Substitutions in a minibinder against armadillo repeat-containing protein 8

Target, rosid armadillo repeat-containing protein 8 (possibly a single domain): MPTSASTHRPEDLLTRLRSANADADAKLKALREVKNQIIGNRTKKLSYIKLGAVPAVVSVLAATADDCSSVLVQSAAALGSFACGFEAGVQAVLRAGAFPHLLRLLSNSNGKVVSQLI

Starting binder, 92 residues: SDKKDAEEVFEELLDMAEKGESVDKFEELISEYFRDFRGNDFSPFLKDIAQLLYQLLQALRKNGDDSEIIEELSKLFKKALKTVVKYAFASQ

The predicted pose of the binder on its target:
Amino acid sequence: MPTSASTHRPEDLLTRLRSANADADAKLKALREVKNQIIGNRTKKLSYIKLGAVPAVVSVLAATADDCSSVLVQSAAALGSFACGFEAGVQAVLRAGAFPHLLRLLSNSNGKVVSQLI
Amino acid sequence: SDKKDAEEVFEELLDMAEKGESVDKFEELISEYFRDFRGNDFSPFLKDIAQLLYQLLQALRKNGDDSEIIEELSKLFKKALKTVVKYAFASQ
Repeated sequence: MPTSASTHRPEDLLTRLRSANADADAKLKALREVKNQIIGNRTKKLSYIKLGAVPAVVSVLAATADDCSSVLVQSAAALGSFACGFEAGVQAVLRAGAFPHLLRLLSNSNGKVVSQLI
Repeated sequence: SDKKDAEEVFEELLDMAEKGESVDKFEELISEYFRDFRGNDFSPFLKDIAQLLYQLLQALRKNGDDSEIIEELSKLFKKALKTVVKYAFASQ
């Protein structure tokens, strides 16, 4: 069991990701914490999927401007972590409509996005 | 050779995407080509995106989704890979 002394509750993290008023730093911290909790933990991946975490992350990815690279990077990394070695995660990412948004990041590698992501 | 011009790298990655090779084979190939990409965190991030997109394409094929949709997404994916490879080698 991980220590929970400063653990963020999944519902609180998802509330931050869903908030239209949360700034980039708040979203970034929430994405990192979700990713940290799910890495190597299928039970946590399933719990987060059940709470609607994957659509919430895709919505952040979809709504984030191409010049806000840190949020884009962490959103994509979180989706990759849901999908890593986990078929239910792959299906959740697919069904949340992630493909066009991930494709946008790949297609916009002509200079501006690449420079900011370095 | 260990270094290929952008067009040769692009053609091999496109062949993988068109053939519907397994996720493991695609991961192996893309990791090999992006390993030589110097001085740019770009390659780890974009490699991971490309890998995830390929996983999603293969999931669509496994699900038995509309072949026209899969072909269109495959074309868009290949176009995006072309951009990544072109930019990566232009920065060297």

The site is a mostly helical, largely nonpolar stretch of the target between V73 and I118. Helix 3 of the binder lays F45, L46, I49, A50, L52, L53, L56 and L60 along it, and binder N63 forms a hydrogen bond with target Q91. Helix 4 runs alongside, from binder L73 on target F99 to binder Y87 on target N110, G111 and V114.

All structures and effects here are computed, and none is measured in a laboratory. Each step makes substitutions in the reference, the best binder so far, and is compared with it.

Step 1, D48→Q, is predicted to be strongly harmful. D48, in helix 3, has no lasting contact with the target, yet once its charge is removed the binder can no longer be placed reliably. The contacts do not explain this.

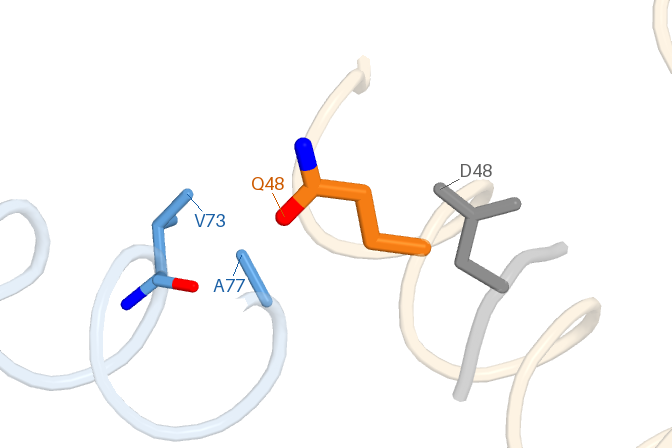
Binder D48→Q near target V73 and A77, with the old side chain in gray, the new one in orange and target residues in blue. Dashes in these pictures mark polar contacts in a single prediction; the text follows the consensus of the predictions, so the two can differ.

In step 2, K62→Y is predicted to do severe harm. K62, late in helix 3, only grazes target E87, and the variant has no dependable binding mode. Tyrosine may forfeit a loose attraction between opposite charges, though so light a contact is weak evidence.

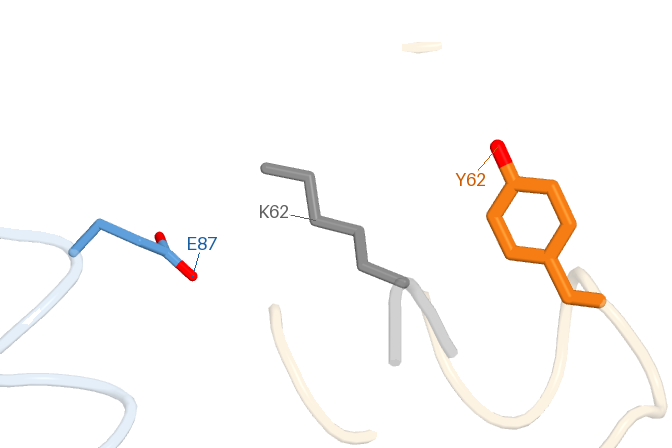
Binder K62→Y beside target E87, with the variant overlaid on the earlier pose.

Step 3 combines Q55→N, T83→I and Y87→H, and the prediction is that they are very harmful. In the reference, Q55 brushes target A83 and V90, T83 rests on target S107, and Y87 covers target N110, G111 and V114. Isoleucine removes a hydroxyl next to a serine, and histidine offers a smaller, more polar ring. The variant's placement is uncertain, and the effects cannot be separated.

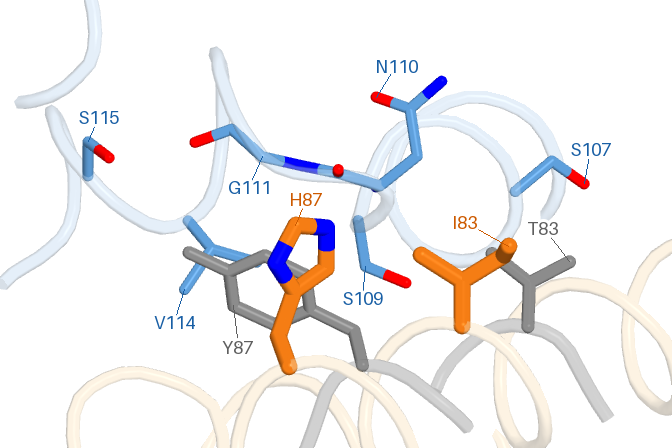
Binder Y87→H and T83→I, overlaid on the earlier pose, with target S107, S109, N110, G111, V114 and S115.

Great harm is predicted for step 4, which makes F42→M, L52→E and N63→Y. F42 lies at the margin, near target V114 and I118, whereas L52 sits against target L79, G80 and L102. Glutamate would bring a charge into that nonpolar patch, and tyrosine replaces the amide that bonds to target Q91. Either could explain why no reliable complex emerges.

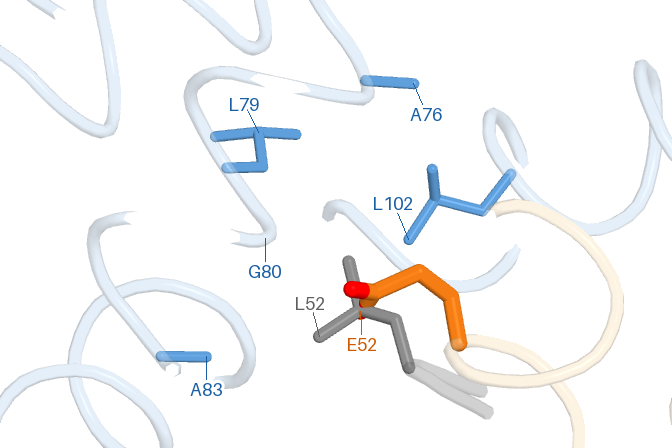
Binder L52→E, overlaid on the earlier pose, with target A76, L79, G80, A83 and L102.

F42→Q, Q55→N and Y87→F, in step 5, are together predicted to be strongly harmful. The first two alter residues that touch the target only lightly, and the third removes the hydroxyl from the ring lying on target N110, G111 and V114. The binder loses its defined position, with no clear cause in the contacts.

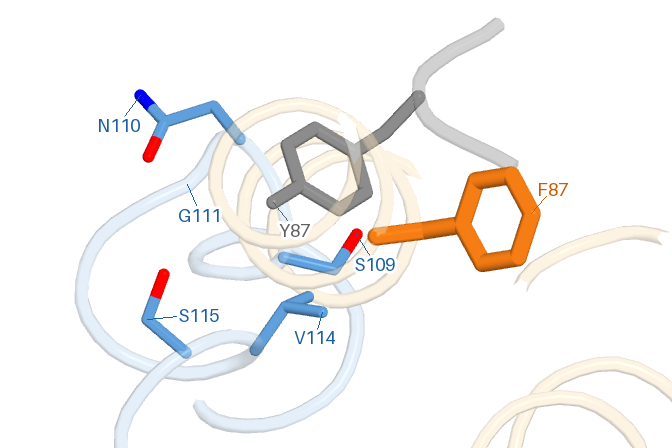
Binder Y87→F, overlaid on the earlier pose, with target S109, N110, G111, V114 and S115.

Step 6 introduces A50→M, L53→P and L81→M, a set predicted to be highly harmful. A50 meets target L106 and L81 skims it, while L53 lies centrally among target F99, L102, L103 and L106. Proline lacks a backbone amide hydrogen and tends to break helices, so it is a plausible, though unisolated, reason that the variant cannot be docked with confidence.

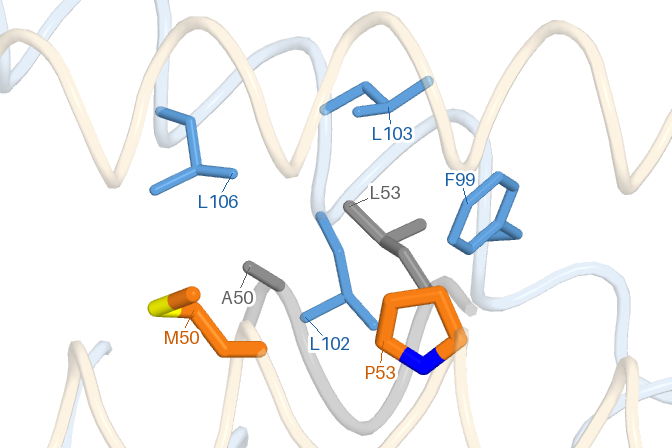
Binder L53→P and A50→M with target F99, L102, L103 and L106.

In step 7, F42→Y, A50→V and L81→Q are predicted to be harmful. The more polar Y42 and Q81 lose the light contacts of their predecessors, and V50 only grazes target L106, against which alanine fitted. Binder L53 and L76 leave target L103, and binder F77 leaves target L106. New contacts form from binder I30 to target L106, binder Q55 to target V90 and binder L76 to target P100. This suggests that the binder shifts into a poorer fit.

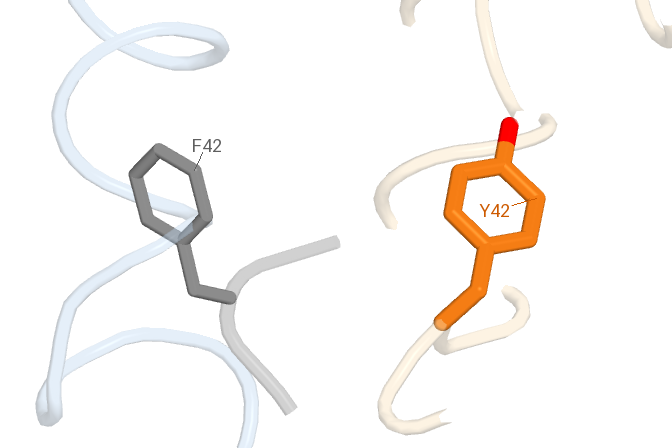
Binder F42→Y, with the old binder overlaid on the new pose and no target residue close enough to draw.

Step 8 is P44→Q alone, and it is predicted to be severely harmful. P44 has no persistent target contact, so the interface does not account for the variant's uncertain placement. Proline suits the first turn of a helix, and here it may shape the start of helix 3.

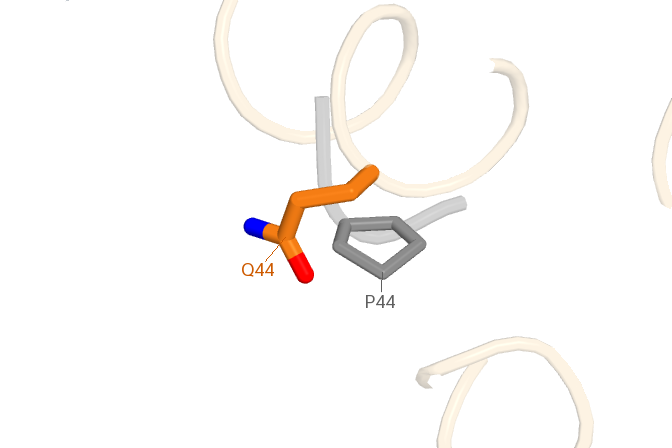
Binder P44→Q, overlaid on the earlier pose, with no target residue close enough to draw.

For Y87→H by itself, in step 9, the predicted effect is very harmful. The tyrosine's contacts with target N110, G111 and V114 give way to a complex with no trustworthy arrangement. Histidine may be too polar for this spot, and it could suffice to explain step 3.

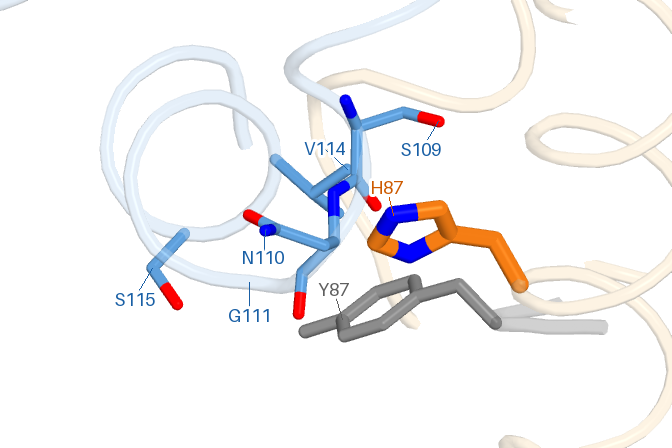
Binder Y87→H, overlaid on the earlier pose, with target S109, N110, G111, V114 and S115.

Step 10 joins L53→F, T83→H and Y87→Q and is predicted to be strongly harmful. Phenylalanine may crowd the space among target F99, L102, L103 and L106. Histidine adds bulk beside target S107, and glutamine offers less nonpolar surface to target V114. Without a settled binding mode, these explanations remain open.

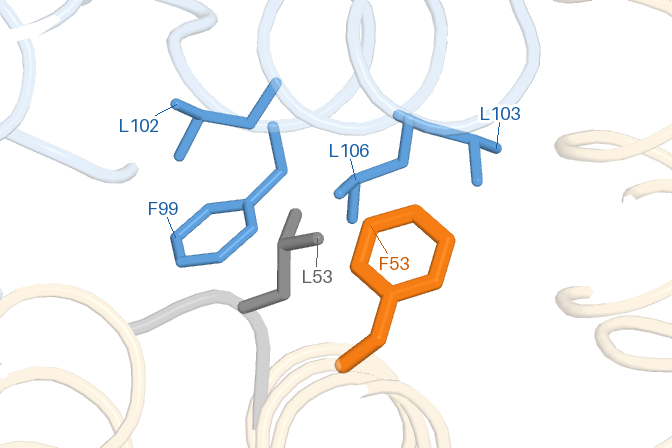
Binder L53→F with target F99, L102, L103 and L106.

I49→V, A50→W and Y87→Q make up step 11, which is predicted to cause substantial harm. The shorter V49 keeps target L102 and L106 but loses L105. W50 still contacts target L106, while Q87 gives up the tyrosine's partners and only brushes target S109. Binder F77 and A80 both lose target L106, and A80 also loses target S107. The large tryptophan may push helix 4 away, although the other substitutions could contribute.

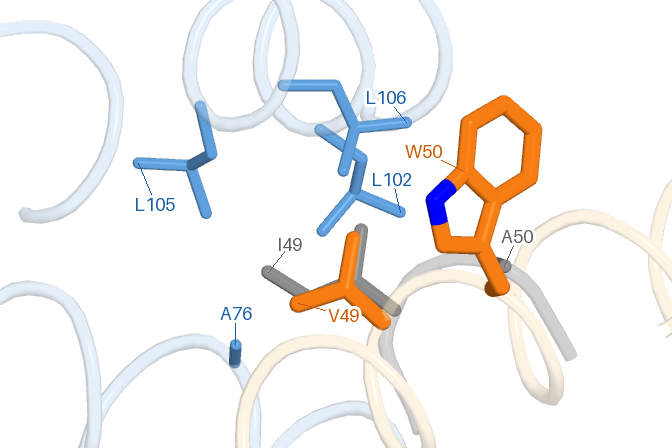
Binder I49→V and A50→W with target A76, L102, L105 and L106.

In step 12, F45→W, A50→G and Y87→R are predicted to be highly harmful, and the binder's position becomes unreliable. Tryptophan enlarges the ring that rests on target V73 and L117. Glycine removes the methyl group touching target L106 and may loosen helix 3, while arginine brings a charge near target V114. No single cause is established.

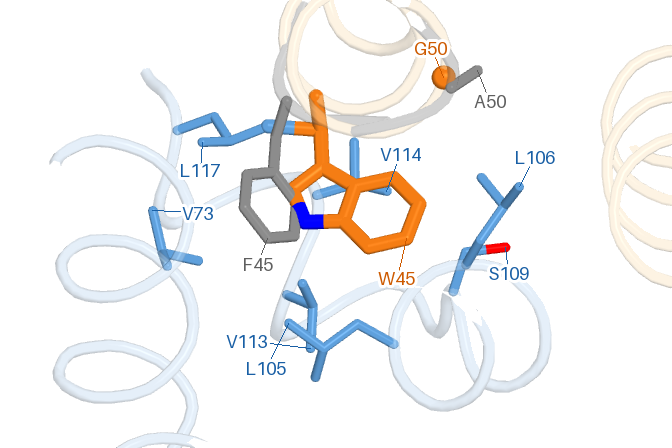
Binder F45→W and A50→G with target V73, L105, L106, S109, V113, V114 and L117.

Step 13, L56→I, is predicted to be severely harmful. L56 nestles against target V93, L94 and F99, whereas the isoleucine variant has no credible placement. The two side chains match in size, but isoleucine branches closer to the backbone, so this patch appears to select for shape as well as hydrophobicity.

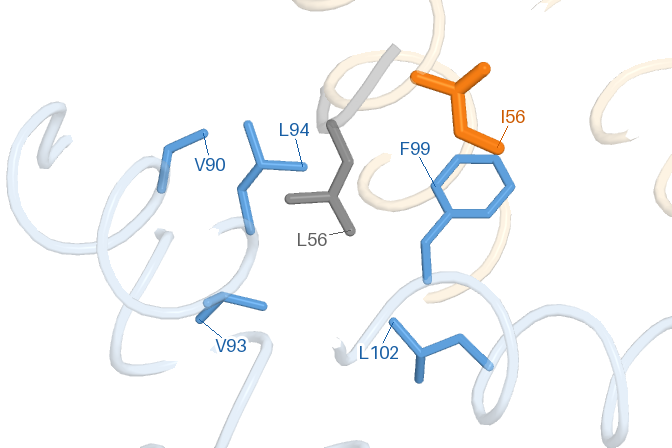
Binder L56→I, overlaid on the earlier pose, with target V90, V93, L94, F99 and L102.

The prediction for step 14, comprising L52→K, L53→V and V84→I, is again very harmful. Lysine puts a charge by target L79, G80 and L102, valine shortens the side chain reaching target F99 and its neighboring leucines, and isoleucine adds bulk at target L106. No dependable complex results. As in step 4, a charge at binder position 52 is suspect but is not tested alone.

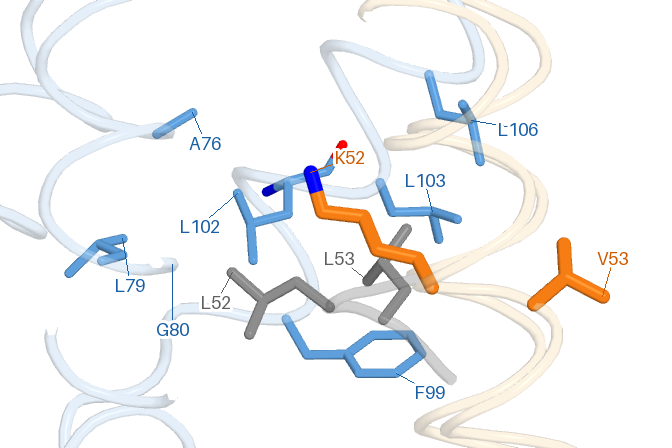
Binder L53→V and L52→K, overlaid on the earlier pose, with target A76, L79, G80, F99, L102, L103 and L106.

Step 15 makes Q55→N, L73→T and A80→G, which are predicted to be helpful. N55 still grazes target V90 but no longer A83, and T73 keeps the contact with target F99. G80 only skims target L103 and L106, where alanine pressed on L106 and S107. Binder F42 gains target V113 and L117, while binder I49 loses target L102 and L105, and binder L53 loses target L103.

Smaller side chains may let the helices settle differently, but no one substitution can be credited. Q55→N also appears in steps 3 and 5, so it is evidently tolerated in some combinations at least. All three substitutions are carried forward in the new reference.

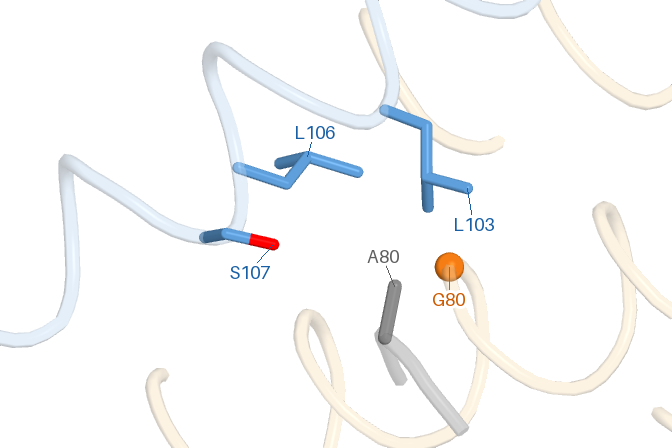
Binder A80→G with target L103, L106 and S107.

In step 16, L52→F, L53→M and L57→V are predicted to be strongly harmful. In the current reference, L52 contacts target L79, G80 and L102, L53 contacts target F99 and L102, and L57 lightly touches target F99. The replacements are all nonpolar, yet the binder cannot be positioned reliably, which suggests that side-chain shape matters along this part of helix 3.

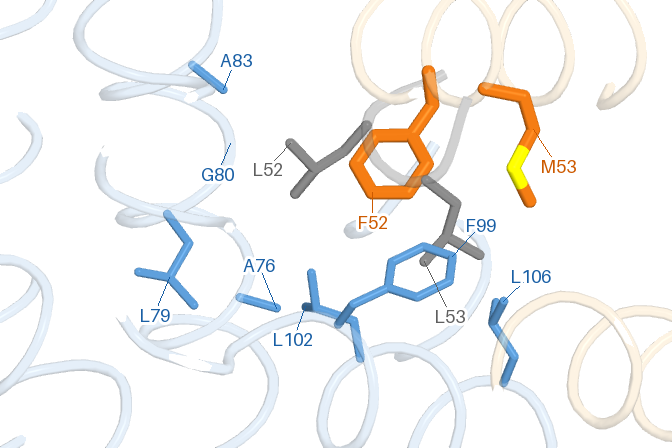
Binder L52→F and L53→M with target A76, L79, G80, A83, F99, L102 and L106.

Step 17, Y87→L, is predicted to be helpful. The reference tyrosine lies on target N110 and V114, whereas leucine lies on target S109 and N110. Binder F42 loses its contact with target V113. A compact aliphatic side chain may fit here better than a ring or a polar group, although F, Q and R appear only in combinations, and only before step 15. The substitution is kept.

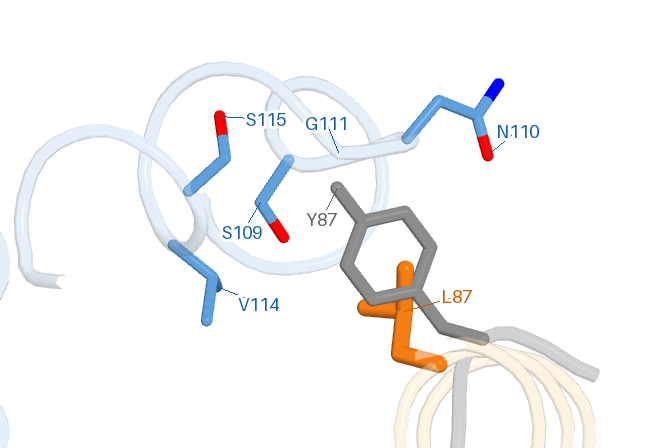
Binder Y87→L with target S109, N110, G111, V114 and S115.

The best design overall carries Q55→N, L73→T, A80→G and Y87→L. It is predicted to be far better than the start, and its interface is modelled with confidence.

Final binder: SDKKDAEEVFEELLDMAEKGESVDKFEELISEYFRDFRGNDFSPFLKDIAQLLYNLLQALRKNGDDSEIIEETSKLFKKGLKTVVKLAFASQ

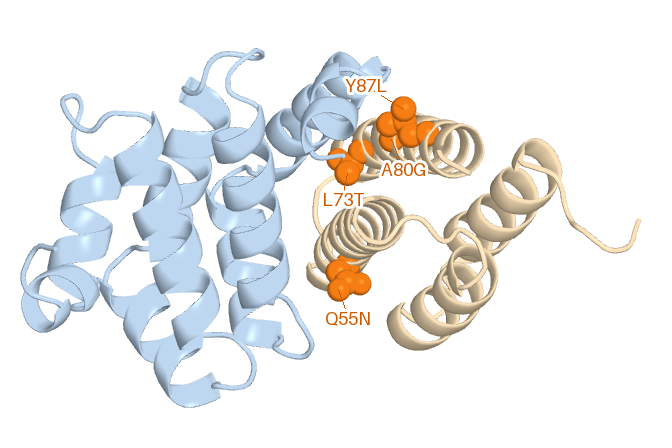
The final complex, with the target in pale blue, the binder in pale orange and side chains that differ from the start as orange spheres.

For this target, the predictions favor a closely fitted nonpolar face on binder helix 3. F42 meets target V114, F45 meets target V73 and A76, and I49 meets target L106. Leucines form the center: L52 on target L79, G80 and L102, L53 on target F99 and L102, and L56 on target V93, L94 and F99. The amide of binder N63 retains its hydrogen bond to target Q91. On helix 4, T73 and L76 cover target F99, T83 and V84 cover target L106, and leucine is preferred at 87, beside target S109 and N110. The smaller N55, T73 and G80 are favored as a set.

The predictions argue most directly against isoleucine at binder position 56, histidine at 87, and the substitutions D48→Q, K62→Y and P44→Q, despite the little or no target contact at those last three positions. On the weaker evidence of combined substitutions, they also disfavor charge or a ring at 52, proline or altered shape at 53, and replacing the alanine at 50.